# Interface edits in a nanobody designed against a THUMP-like domain

The target was a THUMP-like domain-containing protein from Actinomycetes.

Target sequence: MAQREARLPWARRFVVTEAMPFNVKRLRAALRDRGVGRLTVKKRGVSIEPDQLRRQLRLKGDASATCVLTRAGSTQVALLVSGP

Starting nanobody, numbered sequentially: QVQLVESGGGLVQAGGSLRLSCAVSGRTSSIFIVGWFRQAPGKEREFVAGILVDSGFTYVADSAKGRFTISRDNAKNSVYLQMDSLKPEDTALYYCAAIVGVRHAILITPESYDYWGQGTQVTVSS

Co-folded model of the target and the binder:
Amino acid sequence: MAQREARLPWARRFVVTEAMPFNVKRLRAALRDRGVGRLTVKKRGVSIEPDQLRRQLRLKGDASATCVLTRAGSTQVALLVSGP
Amino acid sequence: QVQLVESGGGLVQAGGSLRLSCAVSGRTSSIFIVGWFRQAPGKEREFVAGILVDSGFTYVADSAKGRFTISRDNAKNSVYLQMDSLKPEDTALYYCAAIVGVRHAILITPESYDYWGQGTQVTVSS
């Protein structure tokens, strides 16, 4: 079933605000599902290196996204924020 | 077990300001995110703004961008929504809601939130 590209929900997946426990494989999967190839990384209160993370993610695609890396207690958290 | 109580709603003229408060009690250390939603008559609840309680990181909906600011006061276990430049279309029942525990969640959908307040009415007259 080749559904026409859903303009509202599918296109908005590239900018949907979402939170997850930080995990490289999970973050890669989420970004690739959205077609993200260019990632801006912002961080607050974590020691993760953005350039190293981008190399580990090995992203492919035409879309852009912003990811915020932060903490909730002892747990590192990744946020996918709205807008390229 | 988390309880949320909103206050600060009221009647205000267009262009005016209001500050909503969300008092949080119970197991507050387990709270991951607090969000504000609103519901106008005949419409679904829509996301307004959210904050990660521990880090203070915030998000606002496009409709509120530049006009609304969400903040927290950990000493008072409270979250605030400062609403400036209010418009008649901001008229709604405003709810605060909480996500407990760090987990994978879509932050703009009401279904992700575990606990809800009763709501506070905001009415903006033209």
């Amino acid at each position: 079933m080749a559904q026409r590209e859903a303009r509202l929900p599918w296109a908005r997946r590239f900018v949907v605000t979402e939170a997850m426990p930080f995990n490289v494989k999970r973050l890669r999967a989420a970004l690739r599902d959205r077609g993200v190839g260019r990632l801006t990384v912002k961080k607050r209160g974590v020691s993760i290196e953005p350039d190293q993370l981008r190399r580990q993610l090995r992203l492919k695609g035409d879309a852009s996204a912003t990811c915020v890396l932060t903490r909730a207690g002892s747990t590192q958290v990744a946020l996918l924020v709205s807008g390229p | 077990q988390v309880q949320l109580v909103e206050s600060g709603g009221g009647l205000v003229q267009a262009g005016g300001s209001l500050r909503l408060s969300c008092a949080v009690s119970g197991r507050t250390s387990s709270i991951f995110i607090v969000g504000w939603f609103r519901q106008a008559p005949g419409k679904e609840r829509e996301f307004v703004a959210g904050i990660l309680v521990d880090s203070g990181f915030t998000y606002v909906a496009d409709s509120a961008k530049g006009r609304f600011t969400i903040s927290r006061d950990n000493a008072k276990n409270s979250v605030y929504l400062q609403m400036d430049s209010l418009k008649p279309e901001d008229t709604a029942l405003y709810y605060c809601a909480a996500i407990v525990g760090v987990r994978h969640a879509i932050l703009i959908t009401p279904e992700s939130y575990d606990y809800w307040g009763q709501g506070t009415q905001v009415t903006v007259s033209s």

All structures and binding effects described here were computed, and none was measured.

## The CDR2 and CDR3 contact surfaces

The first variant changed binder serine 55 to phenylalanine, arginine 103 to lysine, histidine 104 to valine and alanine 105 to isoleucine. Ser55 had rested on target Thr70, and Arg103 had grazed target Ala19, Met20 and Pro21. His104 had hydrogen-bonded to target Glu18 and Arg26, while Ala105 shared a backbone hydrogen bond with target Ala19. Predicted affinity was far lower, so the starting nanobody remained the working design. The complex could not be modelled reliably. Removing the polar histidine may have contributed, but no edit was isolated.

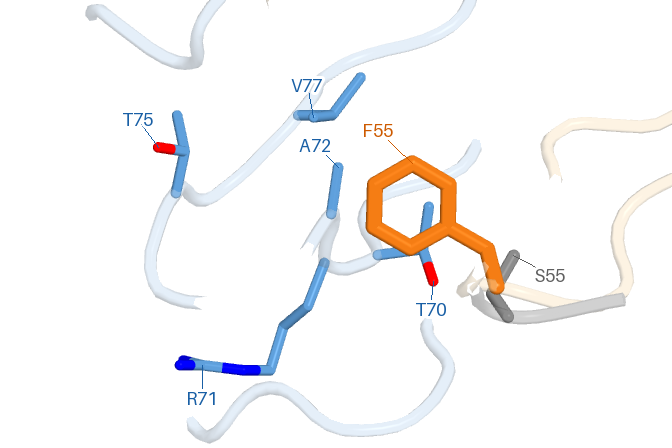
Binder serine 55 (gray) to phenylalanine (orange), overlaid on the starting pose, with target Thr70, Arg71 and Ala72 in blue. Each close-up shows one of several predicted models, with close polar atoms joined by dashes; the description keeps to bonds found in a majority of the models.

In CDR2, serine 55 to tryptophan was paired with phenylalanine 57 to tryptophan. The serine had touched target Thr70, and the phenylalanine target Val68 and Leu79. The pair was predicted to weaken binding. Trp57 kept the old partners and Trp55 hydrogen-bonded to target Thr70 and the Arg71 backbone, but the nanobody shifted, and its Phe32 left target Ala72 and Val77. Accommodating the large rings probably cost contacts elsewhere.

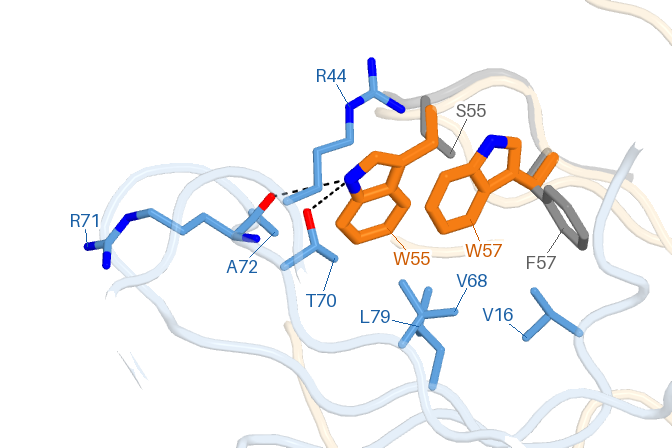
Binder serine 55 and phenylalanine 57 to tryptophan, with target Val68, Thr70, Arg71 and Leu79.

A CDR3 variant combined valine 102 to phenylalanine, arginine 103 to lysine, alanine 105 to leucine and threonine 109 to leucine. Val102 had lain against target Thr75 and Val77. Arg103 had brushed target Ala19 through Pro21, Ala105 had bonded to the target's Ala19 backbone, and Thr109 had no stable partner. These edits were expected to hurt greatly. The added bulk may not have fitted, although no dependable structure emerged to show this.

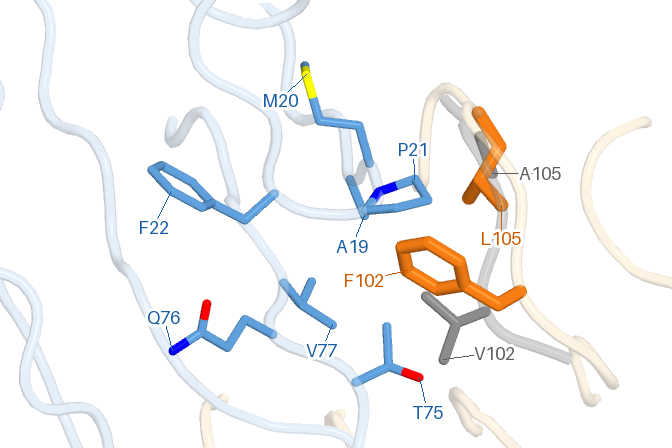
Binder valine 102 to phenylalanine and alanine 105 to leucine, overlaid on the starting pose near target Ala19, Pro21, Thr75 and Val77.

Binder aspartate 54 to glutamate came with tyrosine 59 to tryptophan. Asp54 had touched target Ala72 and hydrogen-bonded to the Gly73 backbone, while Tyr59 lay on target Thr17. Predicted affinity was higher, and both edits entered the working design. Glu54 rested against target Ala72 and Gly73, Trp59 met target Val16, and binder framework residue Lys65 reached target Arg12, although binder His104 lost its bond to target Arg26. The broad indole may have covered the nonpolar valine well, but the edits' contributions were not separated.

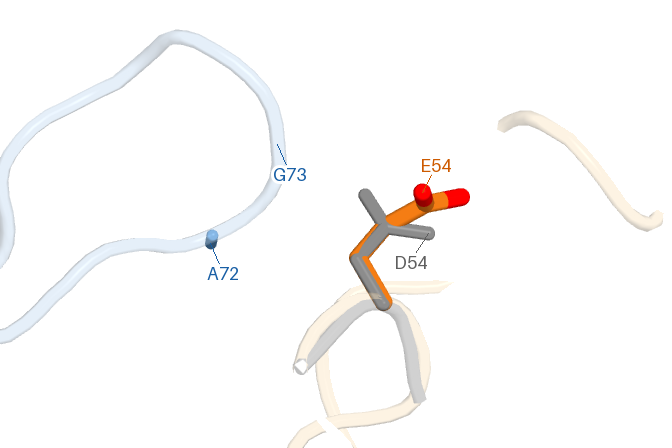
Binder aspartate 54 to glutamate, with target Ala72 and Gly73.

## CDR3 along the target strand

Binder leucine 107 to lysine altered a residue that lay across target Val16 through Ala19 and shared a backbone hydrogen bond with target Thr17. The edit was predicted to weaken binding severely. The nanobody moved, and Lys107 only skimmed target Thr17 and Glu18, without the backbone bond. A charged group is costly to shield from water, which probably made it a poor substitute for a closely fitted leucine.

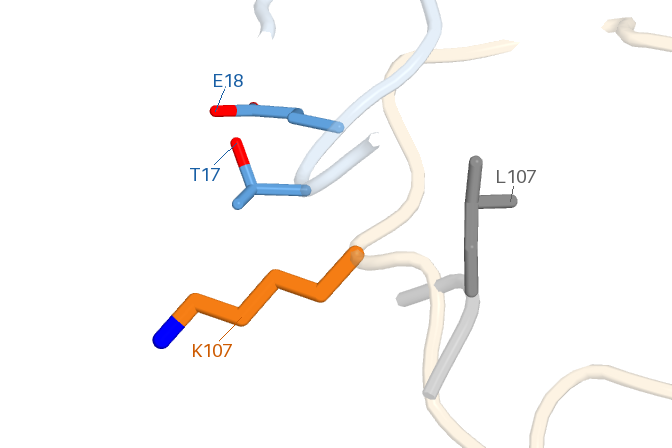
Binder leucine 107 to lysine, with target Thr17 and Glu18.

The neighbouring edit, binder isoleucine 108 to tyrosine, replaced a side chain resting on target Thr17. Predicted affinity was essentially unchanged, and the working design kept isoleucine. Tyrosine touched the same threonine, suggesting that the position had room for a ring but gained little from it.

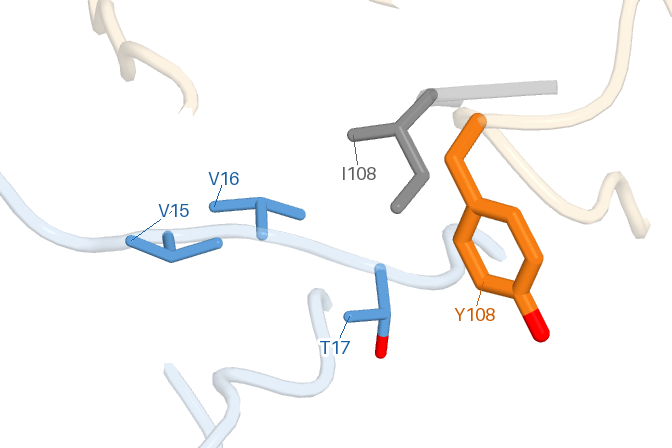
Binder isoleucine 108 to tyrosine, with target Val15, Val16 and Thr17.

Binder alanine 105 to leucine was then tried alone, at a position that met target Ala19 through a backbone hydrogen bond. This edit was expected to hurt. The bond persisted, but the larger side chain found no new partner, and binder Leu107 lost contact with target Val16. The extra volume may have disturbed how the loop sat on the strand.

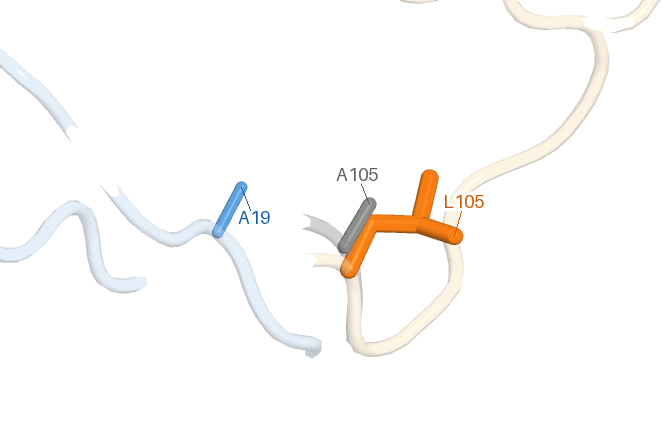
Binder alanine 105 to leucine, with target Ala19.

Binder histidine 104 to tyrosine replaced a ring that hydrogen-bonded to target Glu18 and leaned on target Met20. Predicted affinity fell. Tyrosine preserved both interactions, but binder Ile106 came away from target Glu18, and binder Lys65 from target Arg12. The smaller histidine may have fitted better, though the contacts at position 104 itself did not explain the difference.

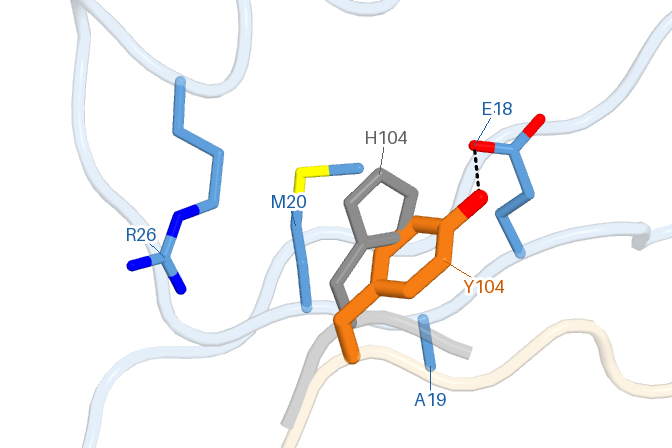
Binder histidine 104 to tyrosine, with target Glu18, Met20 and Arg26.

## The aromatic residues of CDR2 and CDR1

Binder phenylalanine 57 to tyrosine added a hydroxyl to a ring that touched target Leu79. The change was predicted to weaken binding. Tyr57 contacted target Val68 as well as Leu79, while binder Lys65 and Ile108 lost target Arg12 and Thr17, respectively. A hydroxyl beside these nonpolar residues may have given up water without finding a replacement hydrogen bond.

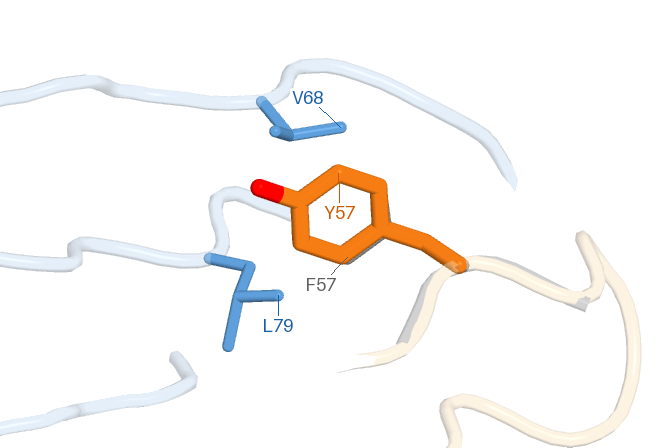
Binder phenylalanine 57 to tyrosine, with target Val68 and Leu79.

With binder tryptophan 59 to phenylalanine, a smaller ring replaced the indole lying on target Val16. Predicted affinity was lower, and tryptophan stayed. Phe59 still reached the valine, but binder Lys65 lost its hydrogen bond to the target's Arg12 backbone. The indole's greater surface may have helped seat this end of the interface.

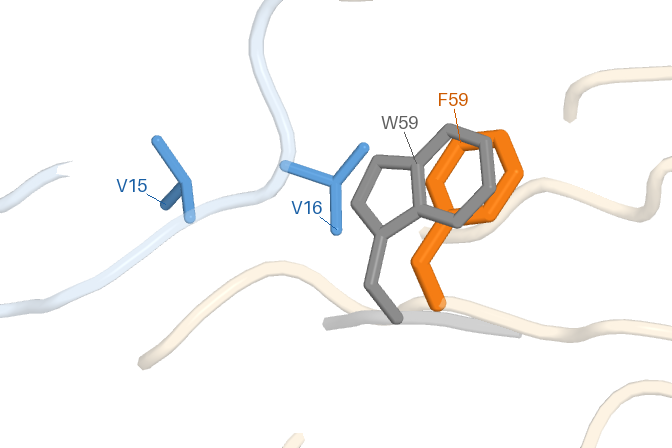
Binder tryptophan 59 to phenylalanine, with target Val15 and Val16.

In CDR1, phenylalanine 32 to leucine replaced a ring spanning target Ala19, Ala72 and Val77. A large loss of affinity was predicted. Leu32 retained only target Val77, and the nanobody shifted, taking its Trp59 from target Val16 to Leu79. Leucine apparently lacked the reach and flat face needed to bridge this nonpolar patch.

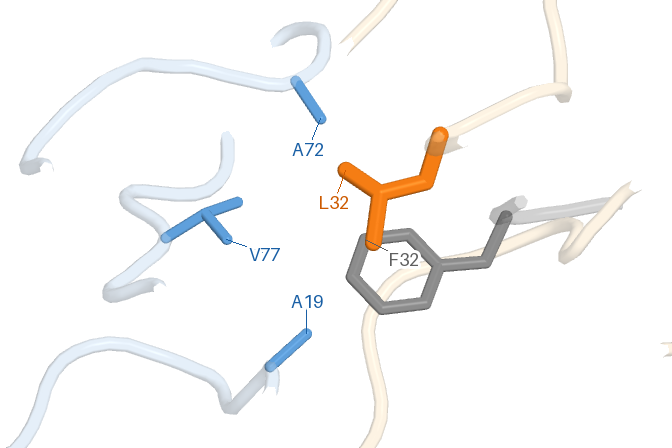
Binder phenylalanine 32 to leucine, with target Ala19, Ala72 and Val77.

## Polar and nonpolar contacts across the loops

Binder serine 55 to aspartate was combined with arginine 103 to isoleucine. Both old residues had made only glancing contact, Ser55 with target Arg71 and Arg103 with target Ala19 through Pro21. Together the edits were expected to hurt, and they were not adopted. Asp55 nevertheless formed a salt bridge with target Arg44 and a hydrogen bond to target Thr70, while Ile103 remained peripheral. These contacts did not explain the decline, and a cost at one position could have hidden a benefit at the other.

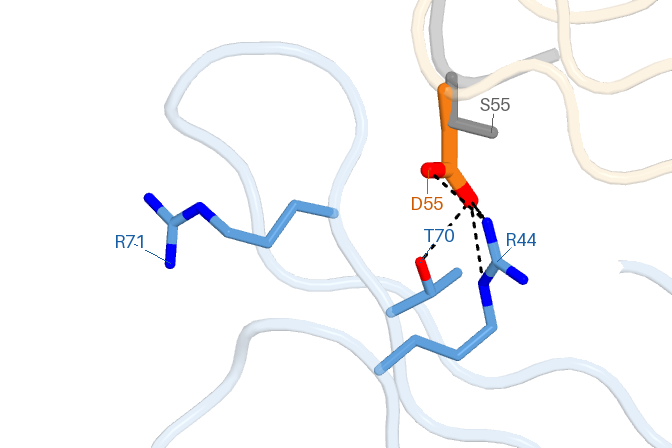
Binder serine 55 to aspartate, with target Arg44, Thr70 and Arg71.

Another variant joined binder phenylalanine 32 to leucine with leucine 107 to methionine. Phe32 had covered target Ala19, Ala72 and Val77, and Leu107 the target strand from Val16 to Ala19. Predicted affinity was much lower, and the nanobody's placement was uncertain. Both positions bordered target Ala19, so the edits may have loosened the same region from different sides.

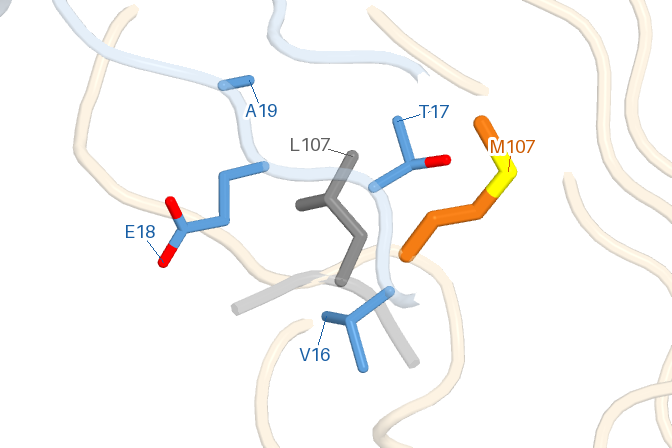
Binder leucine 107 to methionine in the paired variant, with target Val16 through Ala19.

Binder leucine 107 to methionine was also made alone, changing just the residue over target Val16 through Ala19. It too was predicted to weaken binding sharply. Met107 kept the backbone bond to target Thr17 and reached target Leu79, but no longer touched target Val16, and binder Lys65 lost target Arg12. Taken with the lysine result, this suggested that leucine's branched shape mattered as well as its hydrophobicity.

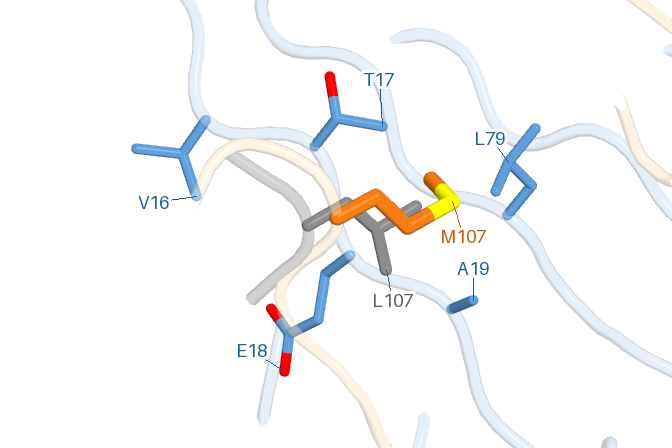
Binder leucine 107 to methionine, with target Val16 through Ala19 and Leu79.

Binder phenylalanine 32 to glycine removed the side chain between target Ala19, Ala72 and Val77. This was expected to hurt badly. Gly32 made no lasting contact, and binder Val102 exchanged target Pro21 for Val77. As with leucine, a smaller residue seemed unable to cover the patch, and glycine may also have loosened the loop.

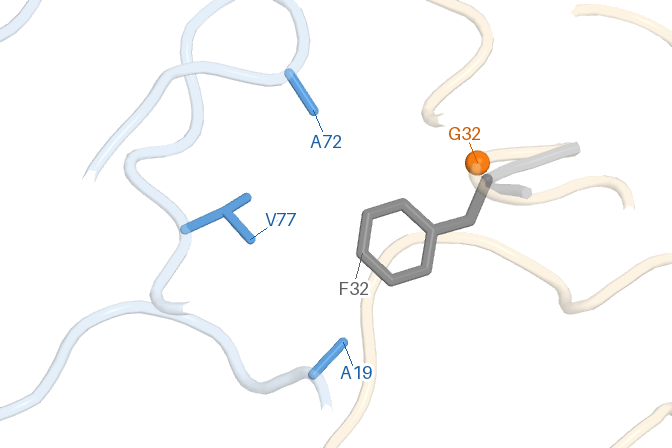
Binder phenylalanine 32 to glycine, with target Ala19, Ala72 and Val77.

The next variant changed binder isoleucine 33 to histidine, valine 102 to phenylalanine, isoleucine 106 to glycine and leucine 107 to aspartate. Ile33 had grazed target Ala19, Val102 had met target Pro21 and Thr75, Ile106 had touched target Glu18, and Leu107 had covered target Val16 through Ala19. Predicted affinity dropped steeply, with no trustworthy model of the complex. Placing aspartate at position 107, near the acidic target Glu18, was a plausible cause, but could not be separated from the other edits.

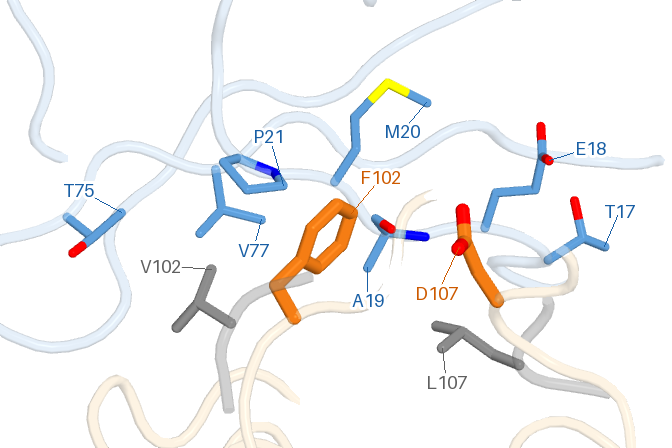
Binder leucine 107 to aspartate and valine 102 to phenylalanine, overlaid on the working design's pose near target Thr17, Glu18, Pro21 and Thr75.

Binder isoleucine 106 to lysine replaced a nonpolar side chain lying against target Glu18. The edit was predicted to strengthen binding and joined the working design. Lys106 kept that contact, and the opposite charges probably suited each other, although no salt bridge was modelled. Binder His104 also regained its hydrogen bond to target Arg26, but that bond had returned in several lower-ranked variants too.

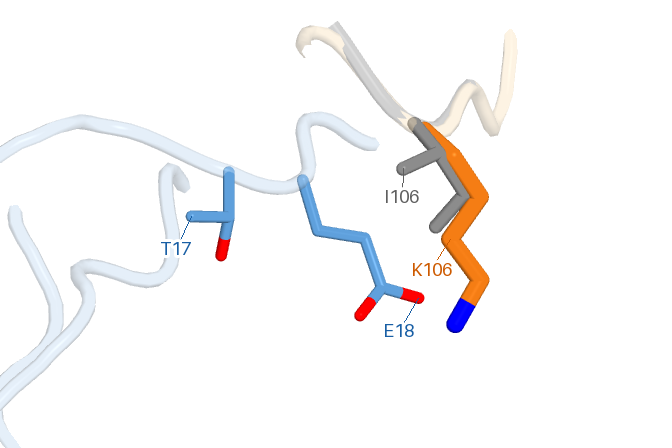
Binder isoleucine 106 to lysine, with target Thr17 and Glu18.

Binder serine 55 to aspartate was next combined with phenylalanine 57 to methionine, isoleucine 108 to leucine and serine 112 to aspartate. Ser55 had lightly touched target Arg44, Thr70 and Arg71, and Phe57 had contacted target Leu8, Ala11, Val68 and Leu79. Ile108 had rested on target Thr17, while Ser112 had no consistent partner. Predicted affinity was higher, and all four edits were carried forward.

Asp55 again formed a salt bridge with target Arg44 and a hydrogen bond to target Thr70, and Met57 lay against target Arg44, Val68 and Leu79. Leu108 stayed on target Thr17, and Asp112 made no regular contact. Flexible methionine may have complemented the neighbouring salt bridge, but no single edit could be credited.

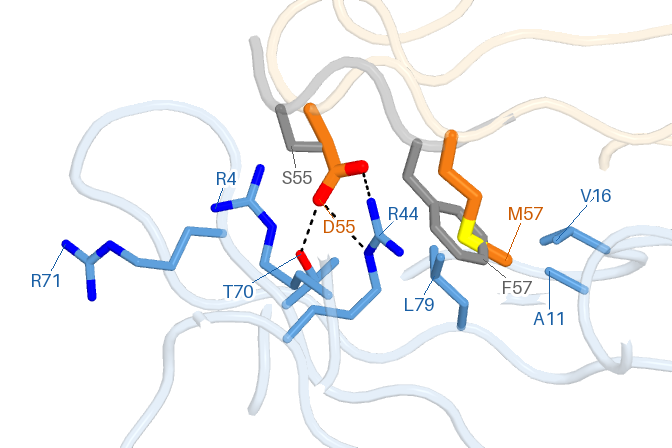
Binder phenylalanine 57 to methionine and serine 55 to aspartate, with target Arg44, Thr70 and Leu79.

Binder isoleucine 33 to leucine was paired with leucine 108 to asparagine. Ile33 had just reached target Ala19, and Leu108 had lain on target Thr17. The pair was predicted to weaken binding and was set aside. Leu33 had no stable target partner, and Asn108 only brushed the threonine. Reduced nonpolar contact at position 108 would fit its tolerance of isoleucine, leucine and tyrosine, though the edit at position 33 may also have contributed.

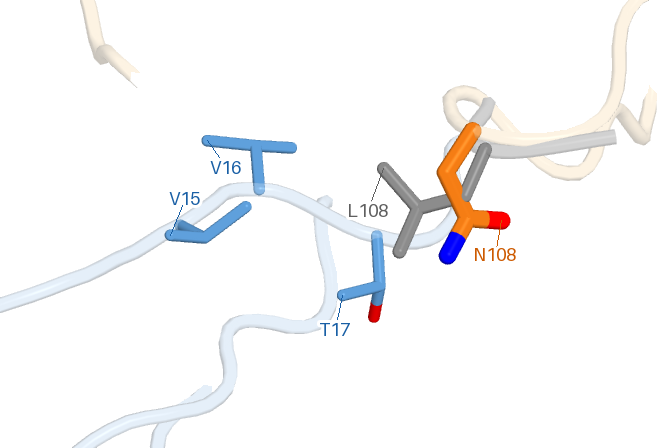
Binder leucine 108 to asparagine, with target Val15, Val16 and Thr17.

## The whole interface

The best design carried aspartate 54 to glutamate, serine 55 to aspartate, phenylalanine 57 to methionine, tyrosine 59 to tryptophan, isoleucine 106 to lysine, isoleucine 108 to leucine and serine 112 to aspartate. Its predicted affinity was far higher than the starting nanobody's, and its interface was modelled with confidence.

Final sequence: QVQLVESGGGLVQAGGSLRLSCAVSGRTSSIFIVGWFRQAPGKEREFVAGILVEDGMTWVADSAKGRFTISRDNAKNSVYLQMDSLKPEDTALYYCAAIVGVRHAKLLTPEDYDYWGQGTQVTVSS

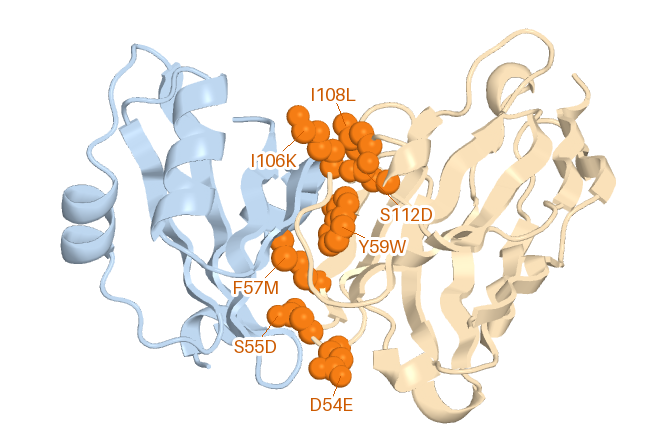
The final complex, with the target in pale blue, the binder in pale orange and side chains that differ from the start as orange spheres.

Against this target, the predictions favored keeping binder Phe32 as an aromatic bridge across target Ala19, Ala72 and Val77, and binder Leu107 as a branched, nonpolar cover for target Val16 through Ala19. They favored CDR3 pairing with that strand through the backbones of binder Leu107 and a small Ala105. Around this core, the preferred binder had histidine at 104 bonding to target Glu18 and Arg26, a positive charge at 106 beside target Glu18, and a broad tryptophan at 59 over target Val15 and Val16.

With less certainty, because the edits came in groups, the predictions favored aspartate at binder position 55 facing target Arg44, methionine at 57 on target Val68 and Leu79, and a sizeable, largely nonpolar residue at 108. They disfavored shrinking binder position 32, replacing Leu107 even with methionine, enlarging 105, placing tyrosine at 57 or 104, and putting tryptophans at both 55 and 57.